A phenylalanine on a short helix, with a valine beside it and an arginine nearby, is the landmark of this site on a Streptomyces SCP2 sterol-binding domain-containing protein. The binder is an 80-residue miniprotein.

Target sequence: MTDVDTGYARLATLIRATPDSGLNAALAAGPGGLDTALDTVFAHMASLVDPDRVKGEKGVFQYEITTDEGVKSRWLRVENDTCVAGRGTDDGADITIGIRLADLARLATGQLSGQRAFVTGRMKLKGNAMFGLKLGQWFRRD

Starting binder: HRHSHLFEGIELTPKYKRIIEIVRERPRDFKDLPDLYAFLVKQFADDPEEPLSDAVVEHEFLFIIAIFKLKQALVAEANQ

The two are predicted to dock like this:
């Protein structure tokens, strides 16, 4: 076993092997705790942006993630044909997405489709709800 | 018809037309999108006790969104 394997691929393997009820504990138990796991997930989600689909586009997706440690705030910002992730609250957010940690993890690994998450209410949308459809348009599925 | 533009680009089968009529008549019967989706499962599923597959959800997605927008517009107008 290597002493450093902190990339998304290792995290995705853990997520796929862990039932929903165990994800909070499993992700919190890793190096750097839940916050580091979320940094890795959001960096991966940002990397899925399709530069051709976001050419000339800009926007901010705010996430409020329900976890056993409380609500964690993260954002994705699309601008200049790319996407960057960050911690905290971006007050310029076009949409705010409330979601449980397990559902976010399943979206990130491709185990839950965005369309299904949207229609079943697993994403609680506040703000410009039609802007939320851009998640399916701008980002590749894993 | 009011709000018919929401369905531009969608082929309106008899099933879609029946769903549109139901929502026009009683838009408040559906609290939110998940509630409307539960109703729509009964219309599209071979077995109404089973969730729609991801393939069916993807195929019907534009209509599901158009119906929800119709419901929202009608409720908003009724609140004026």
């Amino acid at each position: 076993m290597t002493d450093v394997d902190t990339g998304y691929a290792r995290l995705a393997t853990l997520i796929r092997a862990t039932p929903d009820s165990g994800l909070n504990a499993a992700l919190a138990a890793g190096p750097g705790g839940l916050d580091t796991a979320l940094d890795t997930v959001f960096a991966h989600m940002a990397s899925l942006v399709d530069p051709d689909r976001v050419k000339g586009e800009k926007g901010v997706f705010q996430y409020e993630i329900t976890t056993d440690e409380g609500v964690k705030s993260r954002w994705l910002r699309v601008e200049n044909d790319t996407c960057v992730a960050g911690r905290g609250t971006d007050d310029g957010a076009d949409i705010t997405i409330g979601i449980r940690l397990a559902d976010l993890a399943r979206l990130a690994t491709g185990q839950l489709s965005g369309q299904r998450a949207f229609v079943t209410g697993r994403m609680k949308l506040k703000g410009n709800a039609m802007f939320g459809l851009k998640l399916g348009q701008w980002f590749r599925r894993d | 018809h009011r709000h018919s533009h929401l369905f531009e680009g969608i082929e309106l089968t008899p099933k879609y037309k029946r769903i549109i009529e139901i929502v026009r008549e009683r838009p408040r019967d559906f609290k939110d999108l998940p509630d409307l989706y539960a109703f729509l499962v009964k219309q599209f599923a071979d077995d109404p006790e089973e969730p729609l597959s991801d393939a069916v959800v993807e195929h019907e997605f534009l209509f599901i969104i158009a119906i929800f927008k119709l419901k929202q517009a009608l409720v908003a107008e009724a609140n004026q």

All structures and effects on binding here are computed estimates that no experiment has tested.

The landmark is the target's Phe118, in a helix running from Gln115 to Thr120. A loop and a short strand carrying Leu125 and Lys126 follow, then a helix with Ala129, Met130 and Leu133. The binder approaches with its second and third helices and the loop between them. Each design is built on and compared with the reference, the best design so far. Mutations always refer to the binder.

Would D54V+I65L tighten or loosen the grip on the target? Prediction: loosen it greatly. In the reference, the binder's Asp54 forms a salt bridge with the target's Arg116, and its Ile65 rests on Phe118. The variant has no reliable bound structure. Valine cannot pair with a charge, a plausible cause, but the reshaped side chain at 65 may also contribute.

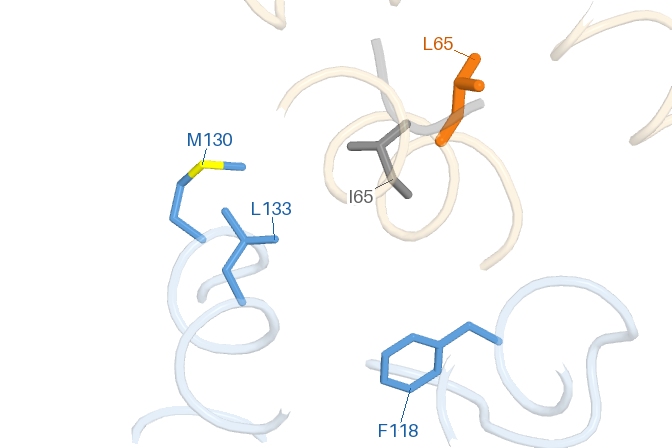
I65L near the target's Phe118, Met130 and Leu133, with the old side chain gray, the new one orange and target residues blue. Dashes in these pictures mark polar contacts in a single prediction; the text goes by what most predictions agree on, which may be fewer bonds.

Could F61M cost the binder some of its grip? Prediction: yes, a great deal. The binder's Phe61, on helix 3, lies against the target's Gln115, Phe118, Val119 and Leu133. With methionine, the binder cannot be placed with confidence. A flexible, greasy chain seems a poor substitute for a broad, rigid ring here.

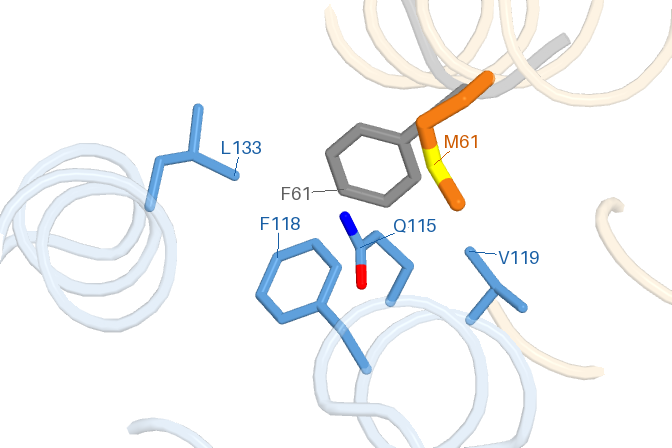
F61M laid onto the reference pose, with the target's Gln115, Phe118, Val119 and Leu133.

Would S53D+K69M be preferred over the reference? Prediction: no, the reference binds better. The binder's loop residue Ser53 makes a backbone hydrogen bond to the target's Arg116, while its Lys69 leans on Met130. An acid near arginine and a methionine near methionine sound compatible, yet no dependable pose emerges, and the contacts do not say why.

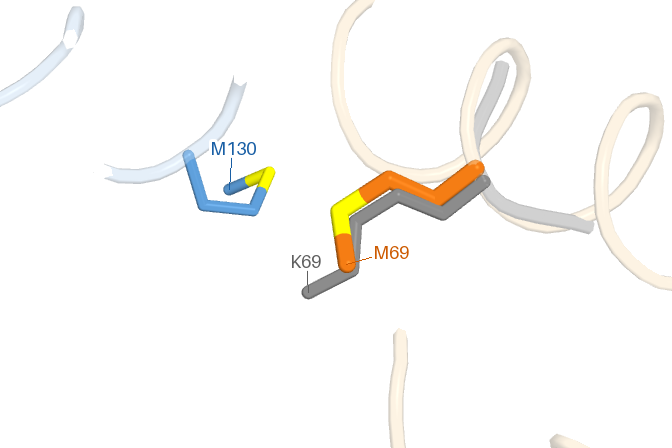
K69M laid onto the reference pose, beside the target's Met130.

Before L33H goes on an order sheet, does it hurt binding? Prediction: no, it helps. On binder helix 2, Leu33 touches the target's Phe118 and Val119, whereas His33 sits against Ala129 in a shifted pose. The binder's Pro34 leaves Thr120 for Leu125. Its Tyr37 leaves Val119 and Thr120 to lie against Phe118 and hydrogen-bond to that residue's backbone. The gain may owe more to this reseating than to histidine itself. L33H joins the reference.

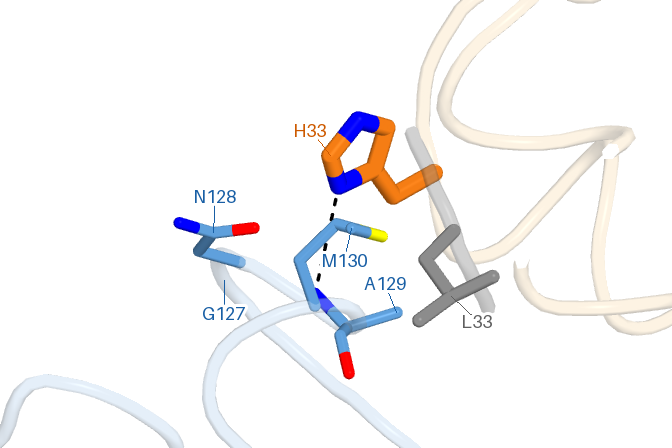
L33H with the old binder laid onto the new pose, near the target's Gly127, Asn128, Ala129 and Met130.

Does F61Y leave affinity intact? Prediction: yes, it is about the same. Like phenylalanine, the binder's Tyr61 meets the target's Gln115, Phe118, Val119 and Leu133. Keeping the ring apparently suffices, and the hydroxyl adds no evident benefit. Phe61 stays.

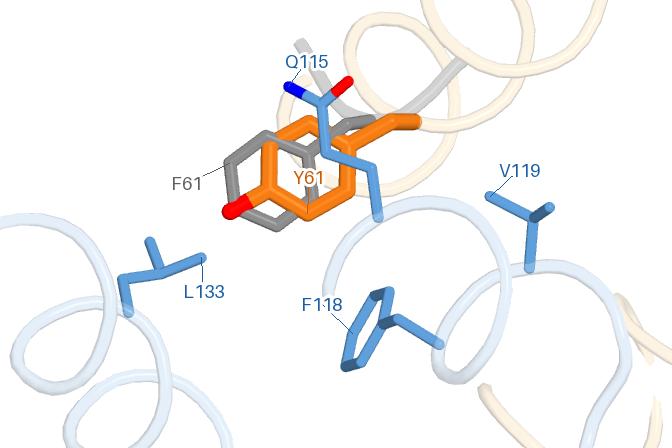
F61Y among the target's Gln115, Phe118, Val119 and Leu133.

Would P34S+I64F tighten or loosen the grip? Prediction: tighten it. The binder's Pro34 rests on the target's Leu125 and Lys126, while Ser34 instead hydrogen-bonds to the Leu125 backbone. On helix 3, Phe64 keeps isoleucine's partners, Phe118 and Val119, but offers a larger surface. A polar group suits an exposed strand and a ring suits a hydrophobic patch, so either could help. Both are carried forward.

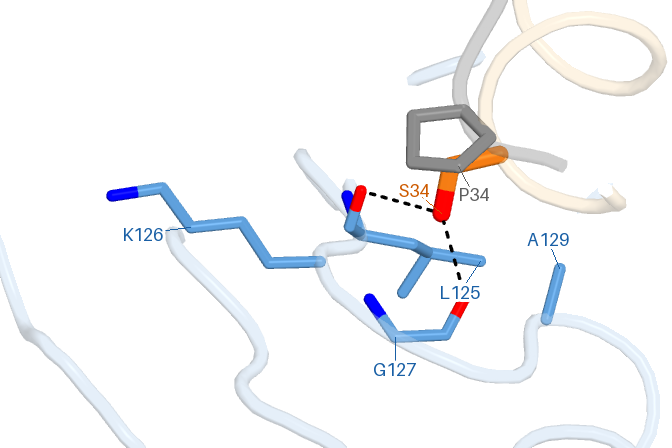
P34S beside the target's Leu125, Lys126, Gly127 and Ala129.

Could D46S+D54W cost the binder some grip? Prediction: yes, it loosens sharply, and the pose becomes uncertain. The binder's loop residue Asp46 only grazes the target's Thr120, but Asp54 supplies the salt bridge to Arg116. Bulky, uncharged tryptophan at 54 is the likelier culprit, echoing the design with valine there, though neither isolates this position.

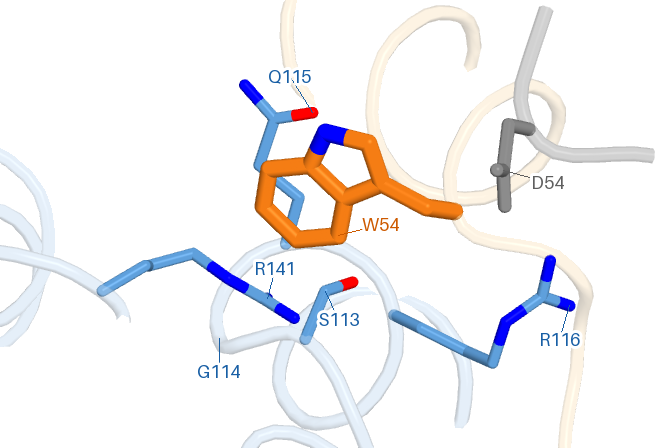
D54W laid onto the reference pose, near the target's Gly114, Gln115, Arg116 and Arg141.

Would E60M+F64D be preferred over the reference? Prediction: no, the reference binds far better. The binder's Met60 touches the target's Val119 as glutamate does, and its Val57 gains that contact too. Asp64 still reaches Phe118 but loses Val119. Replacing a ring with a charge against this nonpolar surface is probably costly, since the acid gives up water without finding a partner.

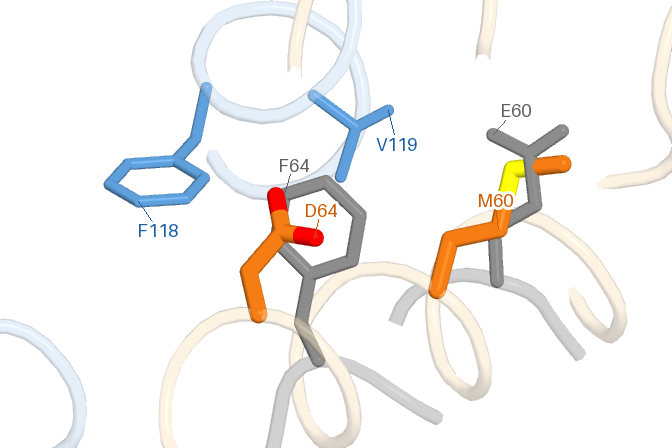
F64D and E60M facing the target's Phe118 and Val119.

Does Y37D+E60A hurt binding? Prediction: yes, severely. In the reference, the binder's Tyr37 lies against the target's Phe118 and Leu125 and hydrogen-bonds to the backbones of Phe118 and Met123, while Glu60 touches Val119. Neither short replacement keeps a stable contact. The pose moves, parting the binder's His33 from Met130 and its Phe64 from Val119. Losing tyrosine's combination of ring and hydroxyl probably matters most.

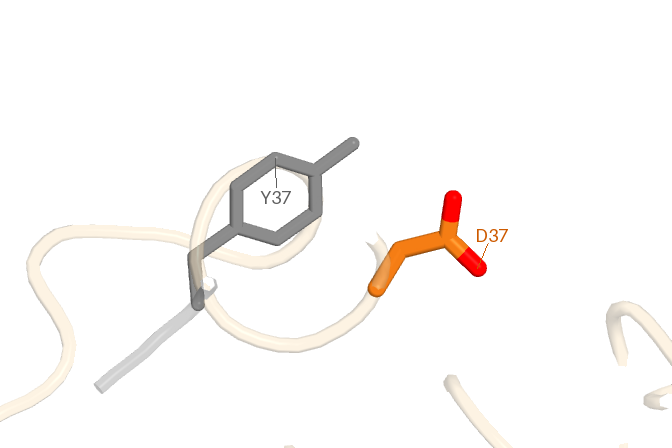
Y37D with the old binder laid onto the new pose, where no target residue is near enough to draw.

Does L52F+F61Y leave affinity intact? Prediction: no, it drops steeply. The binder's Phe52 keeps leucine's backbone hydrogen bond to the target's Arg116 and adds a contact with Thr120. Tyr61 retains its partners. Since F61Y alone is neutral on an earlier reference, suspicion falls on the ring in the loop, although the contacts reveal no fault.

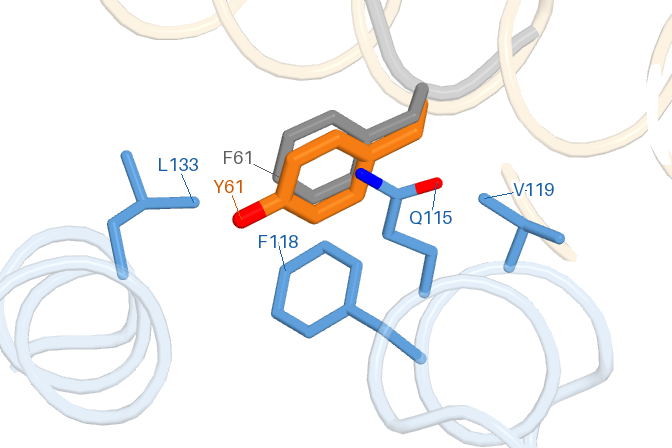
F61Y with the target's Gln115, Phe118, Val119 and Leu133.

Would L52M+F68Q tighten or loosen the grip? Prediction: loosen it greatly, leaving no trustworthy pose. The binder's Leu52 holds the target's Arg116 through its backbone, and its Phe68 covers Phe118 and Met130. Polar glutamine may suit that greasy surface poorly, or methionine may unsettle the loop.

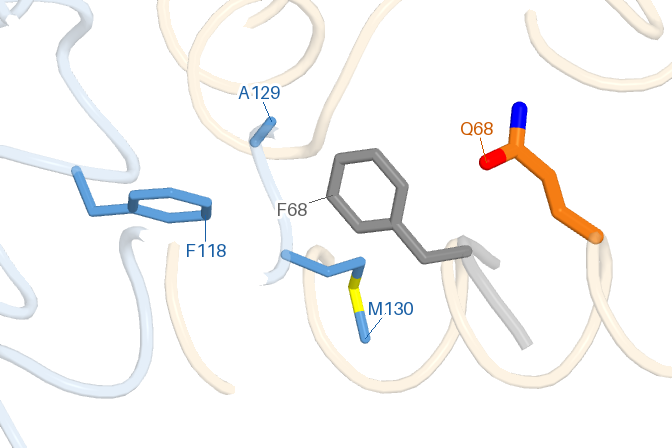
F68Q laid onto the reference pose, near the target's Phe118, Ala129 and Met130.

Could S34R cost the binder some grip? Prediction: no, the grip stays much as before. The binder's Arg34 merely brushes the target's Leu125, giving up serine's hydrogen bond. Its His33 leaves Met130, touches Asn128 and bonds to the Ala129 backbone, while its Tyr37 gains Gly121. These adjustments may offset the loss. Ser34 stays.

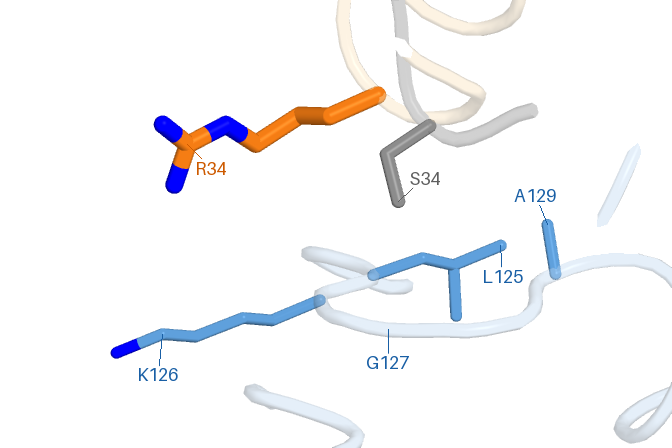
S34R beside the target's Leu125, Lys126, Gly127 and Ala129.

Would Y37I+F61N be preferred over the reference? Prediction: no, the reference binds far better. Both binder rings normally meet the target's Phe118, and without them no convincing complex forms. Isoleucine cannot make tyrosine's side-chain hydrogen bonds, and asparagine is small and polar for the patch around Val119 and Leu133. Either loss could be enough.

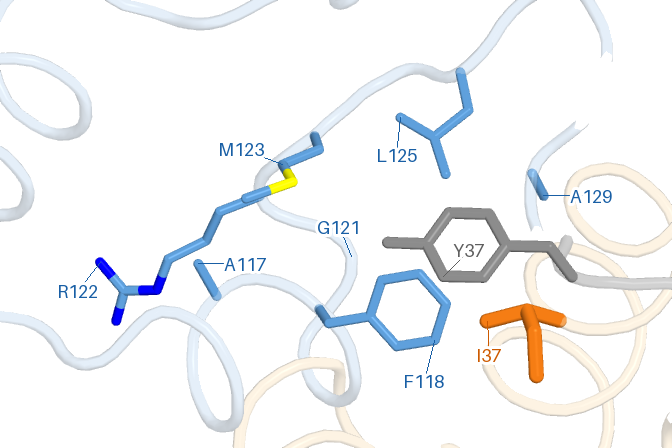
Y37I laid onto the reference pose, near the target's Phe118, Gly121, Met123 and Leu125.

Does E60F+F64I hurt binding? Prediction: yes, it suffers badly. The binder's Phe60 finds no lasting partner where glutamate touches the target's Val119, and Ile64 keeps Val119 but loses Phe118. The pose shifts: the binder's His33 swaps Ala129 and Met130 for Phe118, its Tyr37 picks up Val119, and its Ser34 loses the bond to Leu125. A ring at 60 apparently cannot stand in for one at 64.

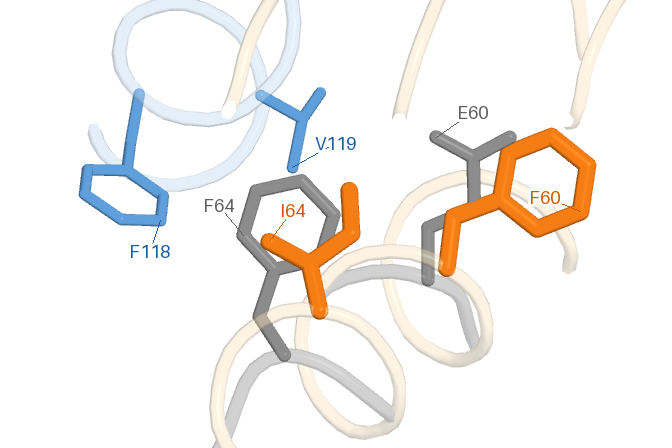
F64I and E60F near the target's Phe118 and Val119.

Does E60R+F68L leave affinity intact? Prediction: better than intact, it increases. The binder's Arg60 still touches the target's Val119, plausibly through its long carbon chain. Leu68 releases Phe118 but keeps Met130 and remains hydrophobic. The binder's Val57 gains Val119, and its Ser34 trades the hydrogen bond for packing against Leu125 and Lys126. Neither mutation can be credited alone, and both are kept.

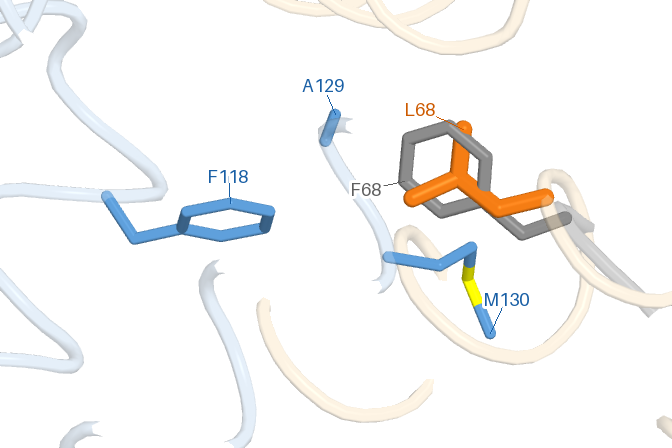
F68L beside the target's Phe118, Ala129 and Met130.

Would P27F+H33L tighten or loosen the grip? Prediction: tighten it. Position 27, on binder helix 1, has no consistent target contact before or after. The binder's Leu33 drops histidine's contact with the target's Ala129 and keeps Met130, a natural hydrophobic partner. Leucine thus returns in different surroundings from those it had at the start. It may fit better now, or Phe27 may act through the binder's fold. Both join the reference.

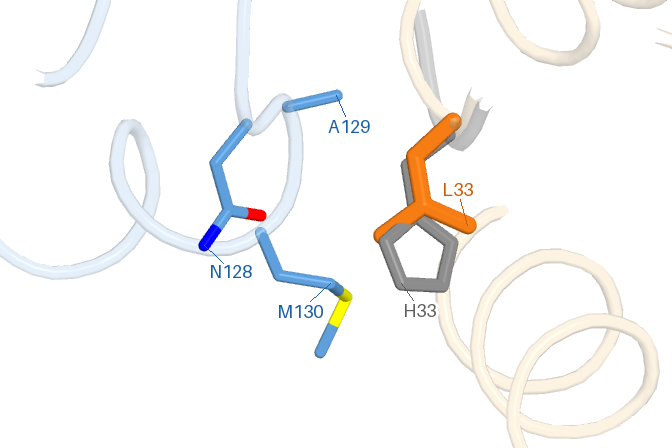
H33L near the target's Asn128, Ala129 and Met130.

Could D46T+E58R cost the binder some grip? Prediction: no, it is essentially unchanged. The binder's Thr46 loses aspartate's faint contact with the target's Thr120, and Arg58 skims Gln115 just as glutamate does. Both positions seem too peripheral to matter much, and the reference stands.

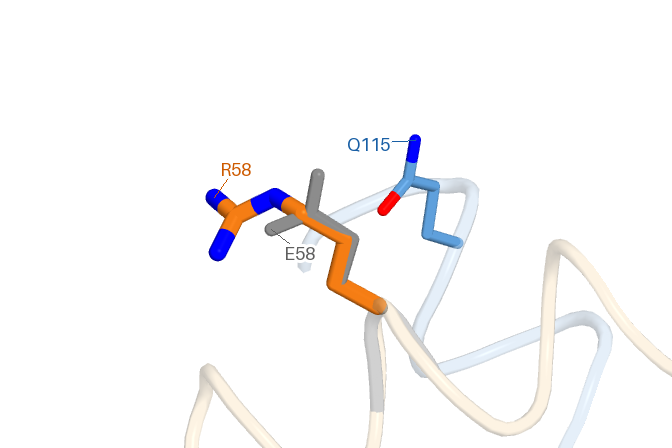
E58R beside the target's Gln115.

The best design overall carries P27F+P34S+E60R+I64F+F68L, with position 33 back to leucine. It has a confidently modelled interface and is predicted to bind far better than the starting binder.

Final binder: HRHSHLFEGIELTPKYKRIIEIVRERFRDFKDLSDLYAFLVKQFADDPEEPLSDAVVEHRFLFFIAILKLKQALVAEANQ

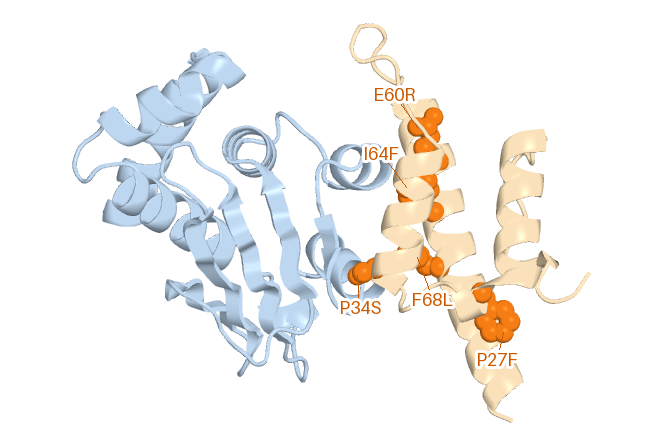
The final complex, with the target pale blue, the binder pale orange and side chains that differ from the start as orange spheres.

The predictions favor a binder that surrounds the target's Phe118 and Val119 with aromatic rings. Position 61 takes phenylalanine or tyrosine, position 64 does best with phenylalanine, and Tyr37 combines packing with hydrogen bonds to the backbones of Phe118 and Met123. Val57, Ile65 and the long side chain of Arg60 complete this core.

On one flank, the favored designs hold the target's Arg116 with an acid at binder position 54 and the backbone of Leu52. On the other, Leu33, Leu68 and Lys69 gather around the target's Met130. Position 34 is more forgiving, accepting serine or arginine, and in the final model Ser34 bonds to the target's Gly127 backbone.

The predictions argue against removing the rings at 37, 61 or 64, putting polar groups at 64 or 68, losing the charge at 54, or replacing Leu52. Apart from the ring at 61, these warnings rest on paired mutations and are less certain.